How does an antibody grip two helices whose exposed face offers mostly small side chains and scattered hydrophobic ones, mixed with polar and charged groups? That is the problem at this site on the flagellar protein FliJ from Phycosocius. All structures and binding effects here come from computational prediction, not measurement.

Target sequence: MKTGATLIKLARHKVDSVQALIGAAERTKEDIERKKADLVVAEKRERARAEADPGMMGHWVAYSQVLAAQRANLDASLQGVEEQLDALRGDLQAAFEEQKKYEMLEERRMGRLSASRAKREQAQMDEAAMMRAAKRRSY

Starting antibody Fv: VH: EVQLQQSGAELVRPGALVKLSCKASGFSISGYFIHWVKQRPEQGLEWIGRIYPKTGATIYDPKFQGKASITADTSSNTAYLQLSSLTSEDTAVYYCARDYKGGLFYGMAYWGQGTSVTVSS VL: DIQMTQSPASLSVSVGETVTITCRASENIRYGLAWYQQKQGKSPQLLVYAAIMLADGVPSRFSGSGSGTQYSLKINSLQSEDFGNYYCQHLADYEPSTFGGGTKLEIK

Structure prediction before any mutation:
């Protein structure tokens, strides 16, 4: 049977693990957004070239089709990362709730031990005082 | 219940074309990535590619560019793998698989039973 | 393309022992890794996703760890049903996925 301190440690480790996964997913989302922004820049540059030189129109048409396919792939990937982040945020909340549960149970256990100790100490003090008082009355 | 049912075994000649199917039930394929994986006899797993059926967007392993074509039909809830210009190197079991929770980092939790393709000369 | 180097290629161990299988990626894959078990004649089964998360229904004796370029699958207190082939897989949002070469686990 695992101790309360051990359960708290395991729960905290899981929270830390899920937080690390969220961080990794957010960095991936930033990478995807940066790649999409790069496609916008590339599109503008090549369109301007085609507008300035009619002989480049065939190149632009072919290139724009490649850009459209790349954008579709990045959009699908971004959808996947957003769904991953949503699931991980749910996992994080569940891990926090489990940690809080174990911390509360341990807090109650420690409170009972402290109260039991204080009660025993008070009874010892009361007994000693009664014995001194009884001794004085018998004279 | 999530299931992927693949089409039956294929015996084909070199140079031919084959189209394998992967029919989903218990979920709509439009919200998930569908992957295709190759496993040659007594060999490891090779990832072929994936499709996001909602948009039709695909990514392939470079080794399968020009060999494999992945498509999907959301109305029939079915994904497809087409293999062209078959050679003996294409003799393998082919699996389709779905990600665990709709995200790419979740691995492939649901697998079809596999389709055996034998290319004989 | 990202290369996945899985080791060892095979292991022969006794029930009750602890086994560790490793995968090294050619570049940082940010937890984009899954582990699978495949029994002879069966489809692979997901054990670990996102490098460190245990899939539903997988016994707690399995665990995944690692970060960056180096990841491990650990099996504590090996059971007779754990023999078979194990694969790691890199999964990424905008680039091709890659499997490791596999590890054959034989129970002695």
């Amino acid at each position: 049977m695992k101790t309360g301190a051990t359960l708290i440690k395991l729960a905290r480790h899981k929270v830390d693990s899920v937080q690390a996964l969220i961080g990794a997913a957010e960095r991936t989302k930033e990478d995807i957004e940066r790649k999409k922004a790069d496609l916008v820049v590339a599109e503008k540059r090549e369109r301007a070239r085609a507008e300035a030189d009619p002989g480049m129109m065939g190149h632009w048409v072919a290139y724009s089709q490649v850009l459209a396919a790349q954008r579709a792939n990045l959009d699908a990937s971004l959808q996947g990362v957003e769904e991953q982040l949503d699931a991980l945020r749910g996992d994080l909340q569940a891990a926090f709730e489990e940690q809080k549960k174990y911390e509360m149970l341990e807090e109650r256990r420690m409170g009972r031990l402290s109260a039991s100790r204080a009660k025993r100490e008070q009874a010892q003090m009361d007994e000693a005082a009664m014995m001194r008082a009884a001794k004085r009355r018998s004279y | 219940e999530v299931q992927l049912q693949q089409s039956g075994a294929e015996l084909v000649r070199p140079g031919a074309l084959v189209k394998l199917s992967c029919k989903a039930s218990g979920f709509s394929i439009s919200g998930y990535f569908i992957h295709w994986v190759k496993q040659r006899p007594e060999q490891g797993l090779e990832w072929i590619g994936r499709i996001y059926p909602k948009t039709g967007a695909t990514i392939y392993d470079p080794k399968f560019q020009g060999k494999a074509s992945i498509t999907a039909d959301t109305s029939s809830n079915t994904a497809y793998l087409q293999l062209s210009s078959l050679t003996s190197e294409d003799t393998a079991v082919y699996y389709c698989a779905r990600d665990y929770k709709g995200g790419l980092f979740y691995g492939m939790a649901y697998w079809g039973q596999g389709t055996s393709v034998t290319v004989s000369s | 393309d990202i290369q996945m180097t899985q080791s060892p290629a095979s292991l022969s161990v006794s029930v009750g022992e602890t086994v560790t299988i490793t995968c090294r990626a050619s570049e940082n894959i940010r937890y984009g890794l899954a582990w699978y078990q495949q029994k002879q004649g069966k489809s692979p089964q997901l054990l670990v996703y996102a490098a460190i998360m245990l899939a539903d229904g997988v016994p707690s004796r399995f665990s995944g760890s690692g970060s960056g370029t180096q990841y491990s699958l650990k099996i504590n207190s090996l059971q007779s049903e754990d023999f078979g082939n194990y694969y790691c897989q890199h999964l990424a949002d905008y680039e091709p996925s890659t499997f490791g070469g596999g590890t054959k686990l034989e129970i002695k």

Numbering runs sequentially along each chain. Each trial edits the reference, the best design so far, which is initially the starting Fv.

## Trial 1: CDR-H3, L1 and L2

What do heavy-chain Gly102Leu and light-chain Tyr31Phe and Met53Arg do together?

Prediction: The combination is computed to be favorable. Heavy-chain Leu102 rests on target Gly80, which glycine only grazes. Light-chain Phe31 sheds a hydroxyl and adds target Ala24 to its nonpolar partners, Ala20 and Leu21. Light-chain Arg53 gives up target Val18, keeps Leu21 and takes over the salt bridge to Asp91 from heavy-chain Lys101. Any of these changes may contribute, and all three edits enter the new reference.

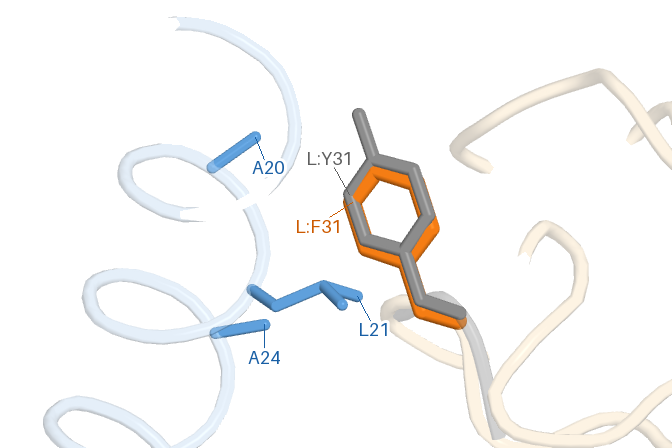
Light-chain Tyr31Phe, with the old side chain gray, the new one orange, and target Ala20, Leu21 and Ala24 blue. Dashes in these pictures mark polar contacts in a single prediction; only those that persist from model to model count as bonds in the text.

## Trial 2: Two charges and a ring

How do heavy-chain Arg50Lys and light-chain Phe31Val and Asp93Glu fare?

Prediction: They are computed to be strongly unfavorable. In the reference, heavy-chain Arg50 hydrogen-bonds to target Asn73, light-chain Phe31 covers the patch around target Leu21, and light-chain Asp93 meets target Ser77. The variant cannot be placed reliably, so its contacts are unknown. With charges preserved, side-chain shape or reach probably matters.

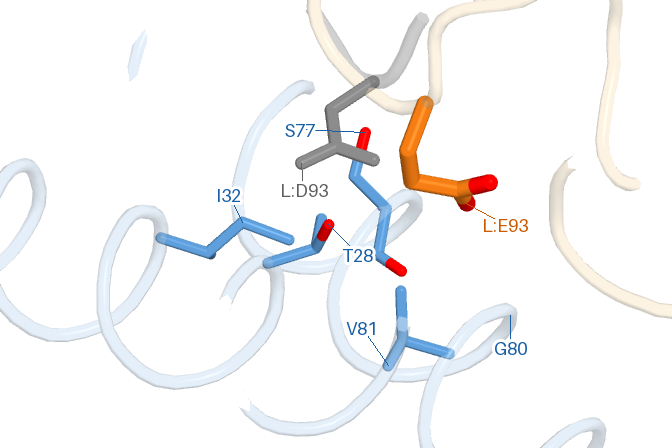
Light-chain Asp93Glu near target Thr28, Ile32, Ser77 and Val81.

## Trial 3: Two glycines and a leucine

What follows from heavy-chain Leu102Gly and Phe105Gly with light-chain Arg30Leu?

Prediction: Predicted binding is reduced. Heavy-chain residue 102 loses its packing on target Gly80, and removing the heavy-chain Phe105 ring ends its contact with target Ala24, Ala25 and Gln84. Light-chain Leu30 still lies against target Arg27 but cannot form arginine's salt bridge to Asp31. Lost packing and lost charge pairing are both plausible causes.

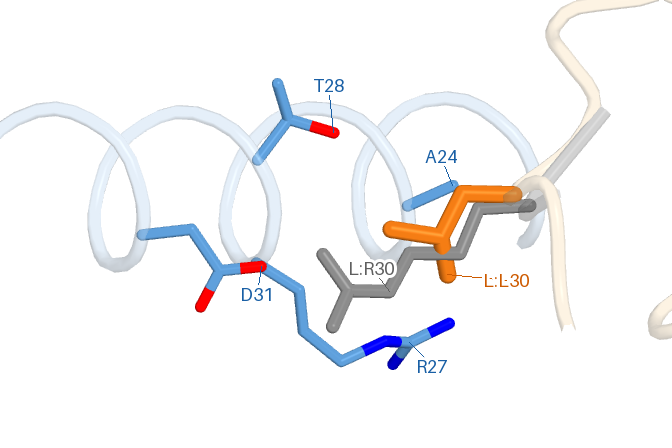
Light-chain Arg30Leu with target Ala24, Arg27, Thr28 and Asp31.

## Trial 4: Aspartate and valine

What happens with heavy-chain Leu102Asp and light-chain Ile52Val?

Prediction: The pair is predicted to destabilize the complex greatly. Before editing, heavy-chain Leu102 contacts target Gly80, and light-chain Ile52 contacts target Ser17 and Leu21. No dependable arrangement emerges afterward. A carboxylate may be costly to bury against glycine, and the shorter valine may reach less well.

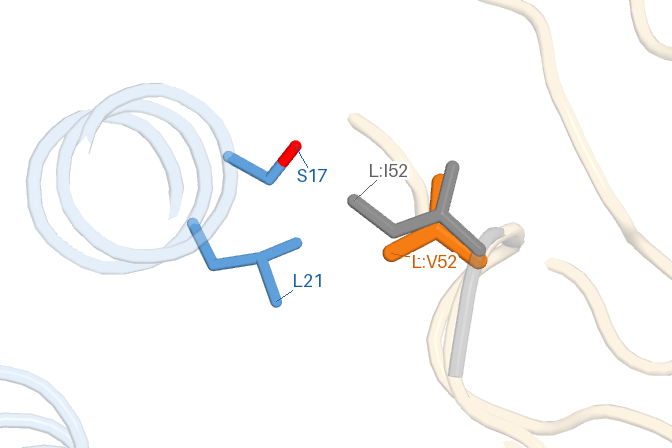
Light-chain Ile52Val, overlaid on the reference pose, with target Ser17 and Leu21.

## Trial 5: Two aromatic positions

How does the complex respond to heavy-chain Tyr52Trp and light-chain Phe31Gly?

Prediction: Predicted binding is sharply reduced. The reference sets heavy-chain Tyr52 on target Ala76 and light-chain Phe31 on target Ala20, Leu21 and Ala24. The variant's placement is uncertain, but glycine has no side chain to cover that patch, and tryptophan might crowd its site.

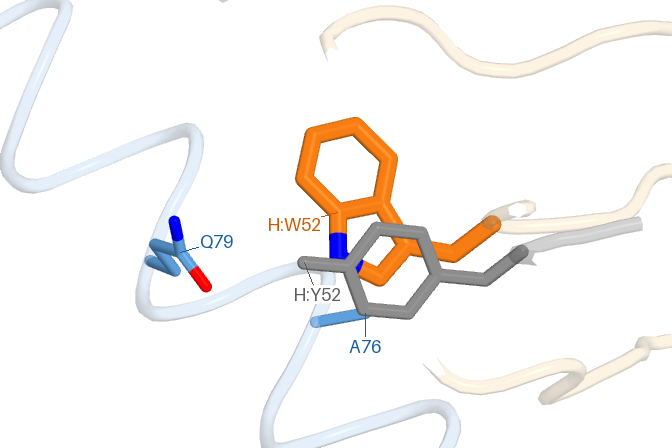
Heavy-chain Tyr52Trp beside target Ala76 and Gln79.

## Trial 6: Tryptophans and a glycine

What is the effect of heavy-chain Phe33Trp with light-chain Arg30Gly and Arg53Trp?

Prediction: This set is computed to be highly unfavorable. It enlarges the ring facing target Ala76 and removes the arginines paired with target Asp31 and Asp91. Neither glycine nor tryptophan can supply a salt bridge, a possible explanation, although there is no trustworthy model of the new contacts.

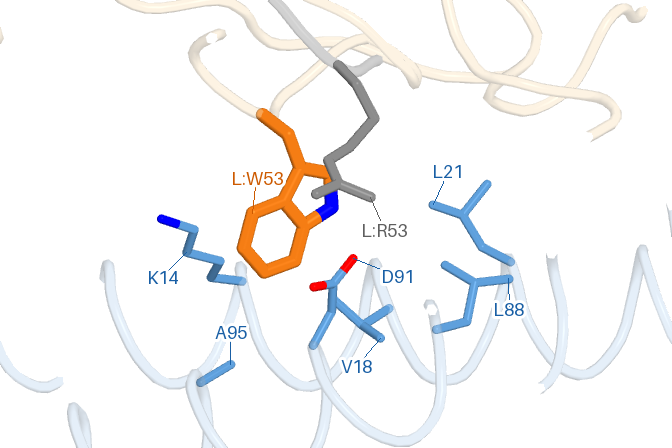
Light-chain Arg53Trp among target Val18, Leu21, Leu88 and Asp91.

## Trial 7: CDR-H3, L1 and L3

Where do heavy-chain Gly103Ala and light-chain Arg30Ser and Asp93Gln lead?

Prediction: Predicted binding is greatly reduced. Heavy-chain Ala103 settles onto target Gly80, and light-chain Gln93 adds a hydrogen bond to target Ser77. However, light-chain Ser30 loses target Arg27 and Asp31, while heavy-chain residues 57 to 59 lose contacts around target Ala72 and Asn73. These losses appear to outweigh the local gains.

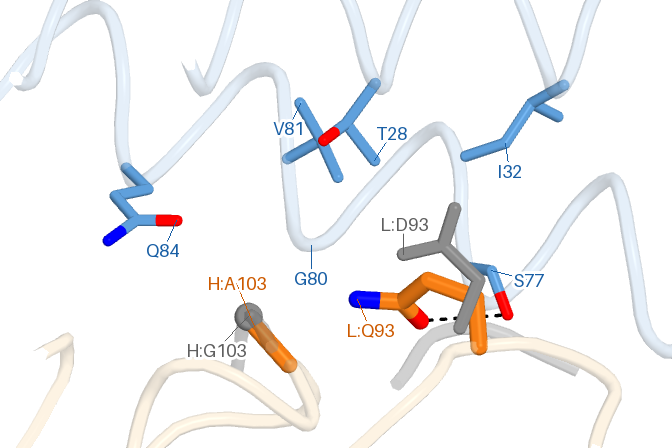
Light-chain Asp93Gln and heavy-chain Gly103Ala with target Ser77, Gly80 and Gln84.

## Trial 8: Three smaller side chains

What comes of heavy-chain Leu104Ser and Phe105Val plus light-chain Arg30Gly?

Prediction: They are predicted to destabilize the complex severely. Heavy-chain Leu104 normally spans the helices at target Thr28 and Val81, while heavy-chain Phe105 spans them at target Ala24, Ala25 and Gln84. The variant has no convincing binding geometry. Less nonpolar surface and the missing bridge to target Asp31 could both be responsible.

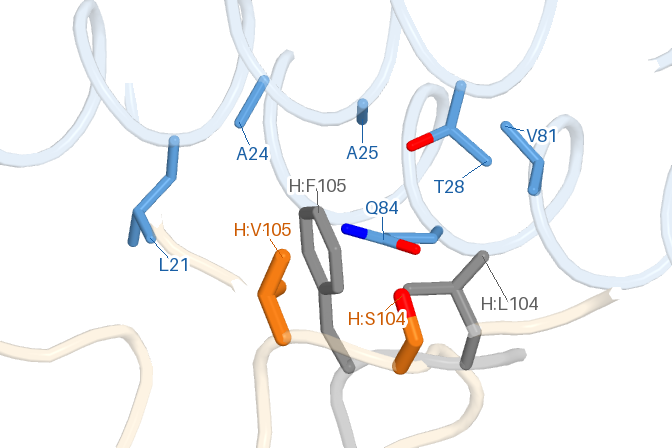
Heavy-chain Phe105Val and Leu104Ser with target Ala24, Ala25, Thr28, Val81 and Gln84.

## Trial 9: CDR-H3 and L2

How do heavy-chain Leu102Arg and Phe105Ala perform with light-chain Arg53Tyr?

Prediction: The result is computed to be very unfavorable. The edits put a charge where leucine meets target Gly80, remove the ring over target Ala24 and Ala25, and take away the cation paired with target Asp91. Each could hurt, but the modelled complex is too uncertain to show how.

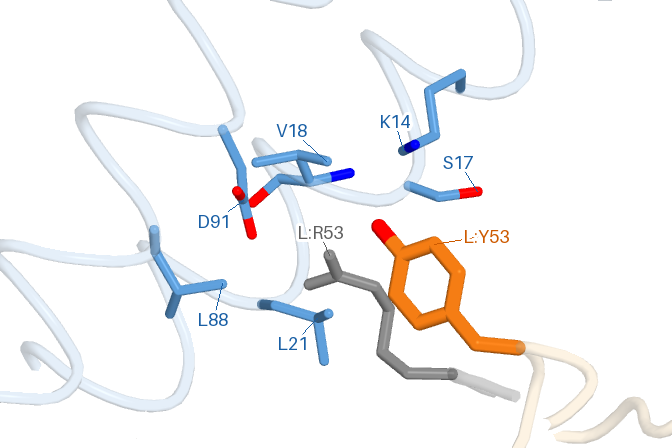
Light-chain Arg53Tyr near target Val18, Leu21 and Asp91.

## Trial 10: CDR-H1 and H2

What if heavy-chain Phe33Leu accompanies heavy-chain Arg50Pro?

Prediction: A large reduction in binding is predicted. The original ring touches target Ala76, and the arginine hydrogen-bonds to target Asn73. Proline cannot donate that bond and may distort the backbone, though the variant's contacts remain unresolved.

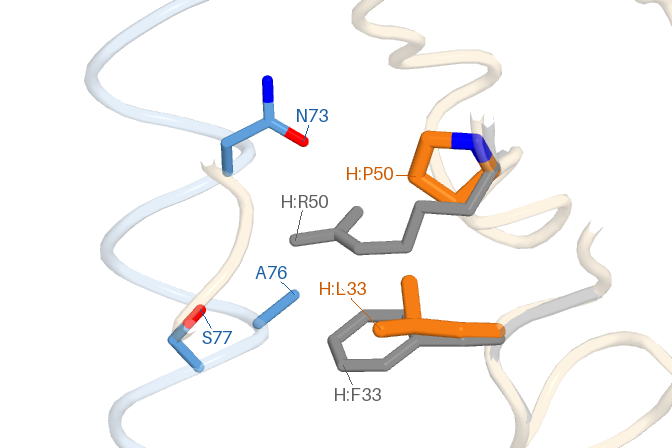
Heavy-chain Phe33Leu and Arg50Pro, overlaid on the reference pose, with target Asn73, Ala76 and Ser77.

## Trial 11: Two asparagines

What do heavy-chain Tyr52Asn and Thr55Asn bring?

Prediction: They are predicted to destabilize the complex strongly. Both asparagines hydrogen-bond to target Asn73, but the ring on target Ala76 is gone. So are the packing of heavy-chain Ala57 and the backbone hydrogen bond between heavy-chain Thr58 and target Asn73. The new bonds seem a poor exchange for the existing fit.

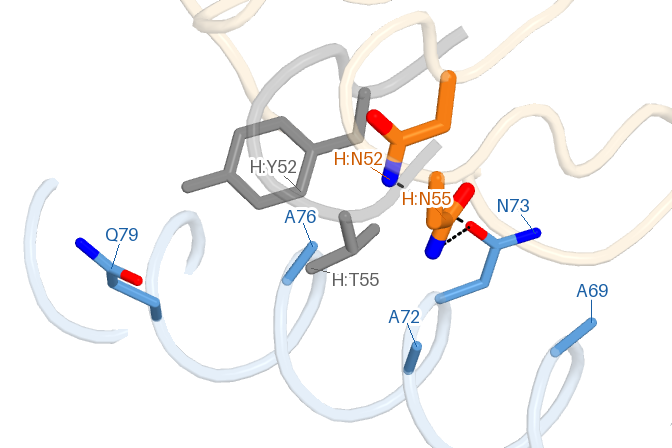
Heavy-chain Tyr52Asn and Thr55Asn with target Ala72, Asn73 and Ala76.

## Trial 12: CDR-H2, H3 and L2

How does binding change with heavy-chain Thr55Pro and Phe105Ala and light-chain Ile52Met?

Prediction: Predicted binding is much reduced. Heavy-chain Pro55 gains firmer contact with target Ala72, and light-chain Met52 keeps target Leu21 but loses Ser17. Heavy-chain Ala105 only brushes target Gln84, and neighboring Leu104 leaves target Thr28 and Val81. The ring may help seat this loop, though its role is not isolated.

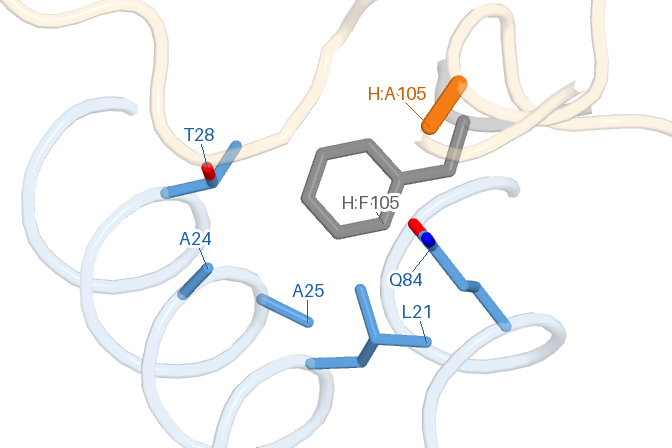
Heavy-chain Phe105Ala with target Ala24, Ala25, Thr28 and Gln84.

## Trial 13: CDR-H2 and H3

What results from heavy-chain Ala57Asn and Leu104Val?

Prediction: The pair is computed to be strongly unfavorable. Heavy-chain Asn57 keeps target Asn73 but loses Ala72, and heavy-chain Ile59 leaves target Asn73. Heavy-chain Val104 trades packing on target Thr28 and Val81 for a backbone hydrogen bond to Gln84. Valine's branching near the backbone may fit poorly between the helices.

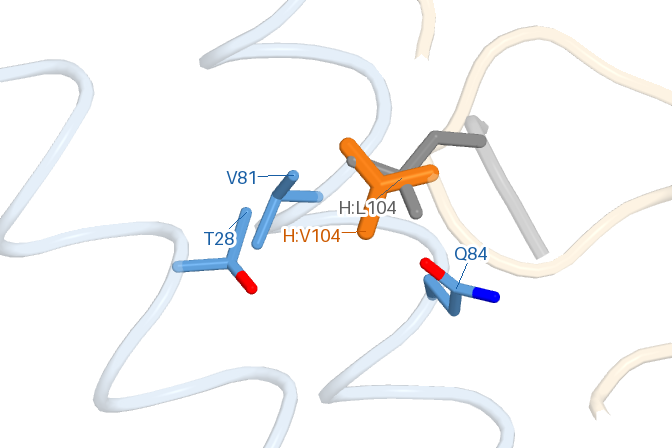
Heavy-chain Leu104Val with target Thr28, Val81 and Gln84.

## Trial 14: An amide and a hydroxyl

What about heavy-chain Gly103Gln and Tyr106Phe?

Prediction: These edits are predicted to destabilize the complex. Glutamine leans on target Gln84, which glycine only skims, and phenylalanine preserves tyrosine's contact with that same residue. The contacts do not explain the decline.

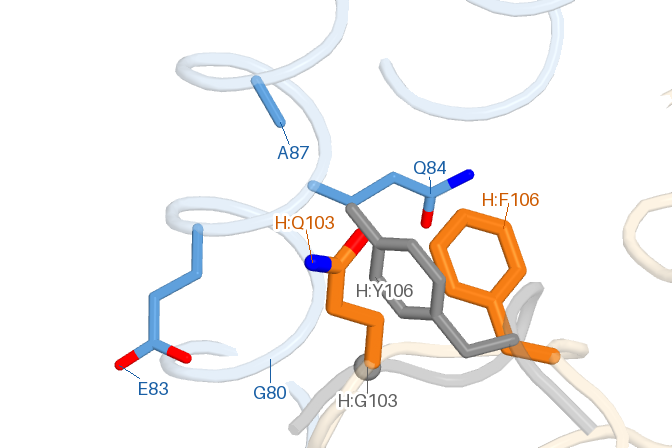
Heavy-chain Gly103Gln and Tyr106Phe with target Gly80, Glu83, Gln84 and Ala87.

## Trial 15: Proline and leucine

How do heavy-chain Leu104Pro and Met108Leu compare with the reference?

Prediction: Predicted binding is improved. Heavy-chain Pro104 retains target Thr28 and Val81, and heavy-chain Phe105 gains a backbone hydrogen bond to target Gln84. Proline may hold the loop in a suitable shape. Heavy-chain residue 108 has no consistent target contact before or after, but could act indirectly. Both edits are kept.

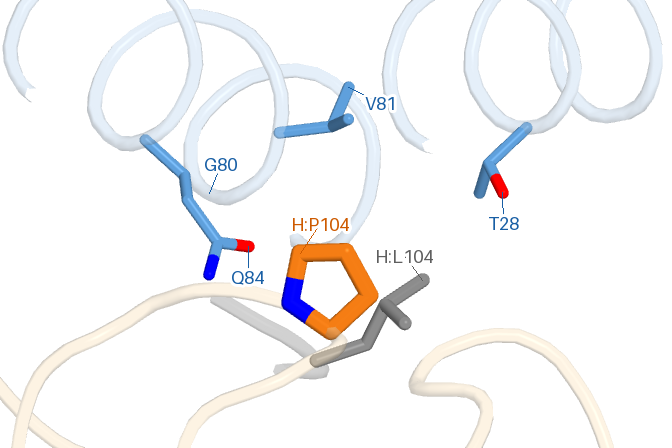
Heavy-chain Leu104Pro with target Thr28, Gly80, Val81 and Gln84.

## What the predictions favor

The best design, from trial 15, carries heavy-chain Gly102Leu, Leu104Pro and Met108Leu and light-chain Tyr31Phe and Met53Arg. Its predicted binding is greatly improved over the start, with moderate confidence in the modelled interface.

Final design: VH: EVQLQQSGAELVRPGALVKLSCKASGFSISGYFIHWVKQRPEQGLEWIGRIYPKTGATIYDPKFQGKASITADTSSNTAYLQLSSLTSEDTAVYYCARDYKLGPFYGLAYWGQGTSVTVSS VL: DIQMTQSPASLSVSVGETVTITCRASENIRFGLAWYQQKQGKSPQLLVYAAIRLADGVPSRFSGSGSGTQYSLKINSLQSEDFGNYYCQHLADYEPSTFGGGTKLEIK

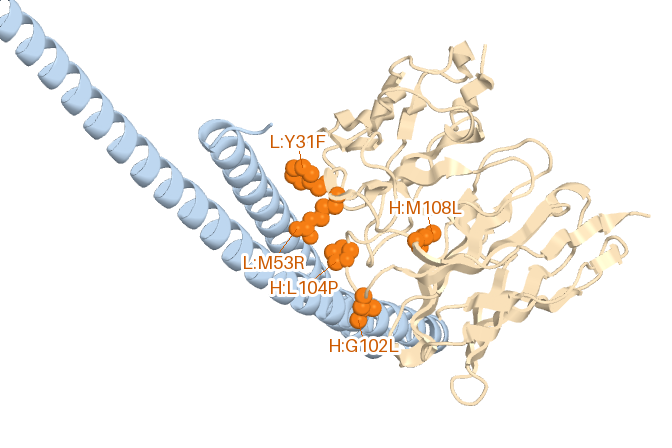
The final complex, with the target pale blue, the binder pale orange and side chains that differ from the start as orange spheres.

Because edits come in groups, preferences at single positions are inferences. At the center, the predictions favor nonpolar side chains: heavy-chain Leu102 over target Gly80, heavy-chain Pro104 between target Thr28 and Val81, and heavy-chain Phe105 across target Ala24, Ala25 and Gln84. Light-chain Phe31 and Ile52 extend that cover to target Leu21.

At the edges, they favor light-chain Arg30 and Arg53 opposite target Asp31 and Asp91, and light-chain Asp93 at target Ser77. They also favor the rings of heavy-chain Phe33 and Tyr52 on target Ala76, with heavy-chain Arg50 and residues 57 to 59 around target Asn73.

They disfavor combinations that remove these rings or arginines, put charge at heavy-chain position 102, or gain hydrogen bonds at the expense of existing packing.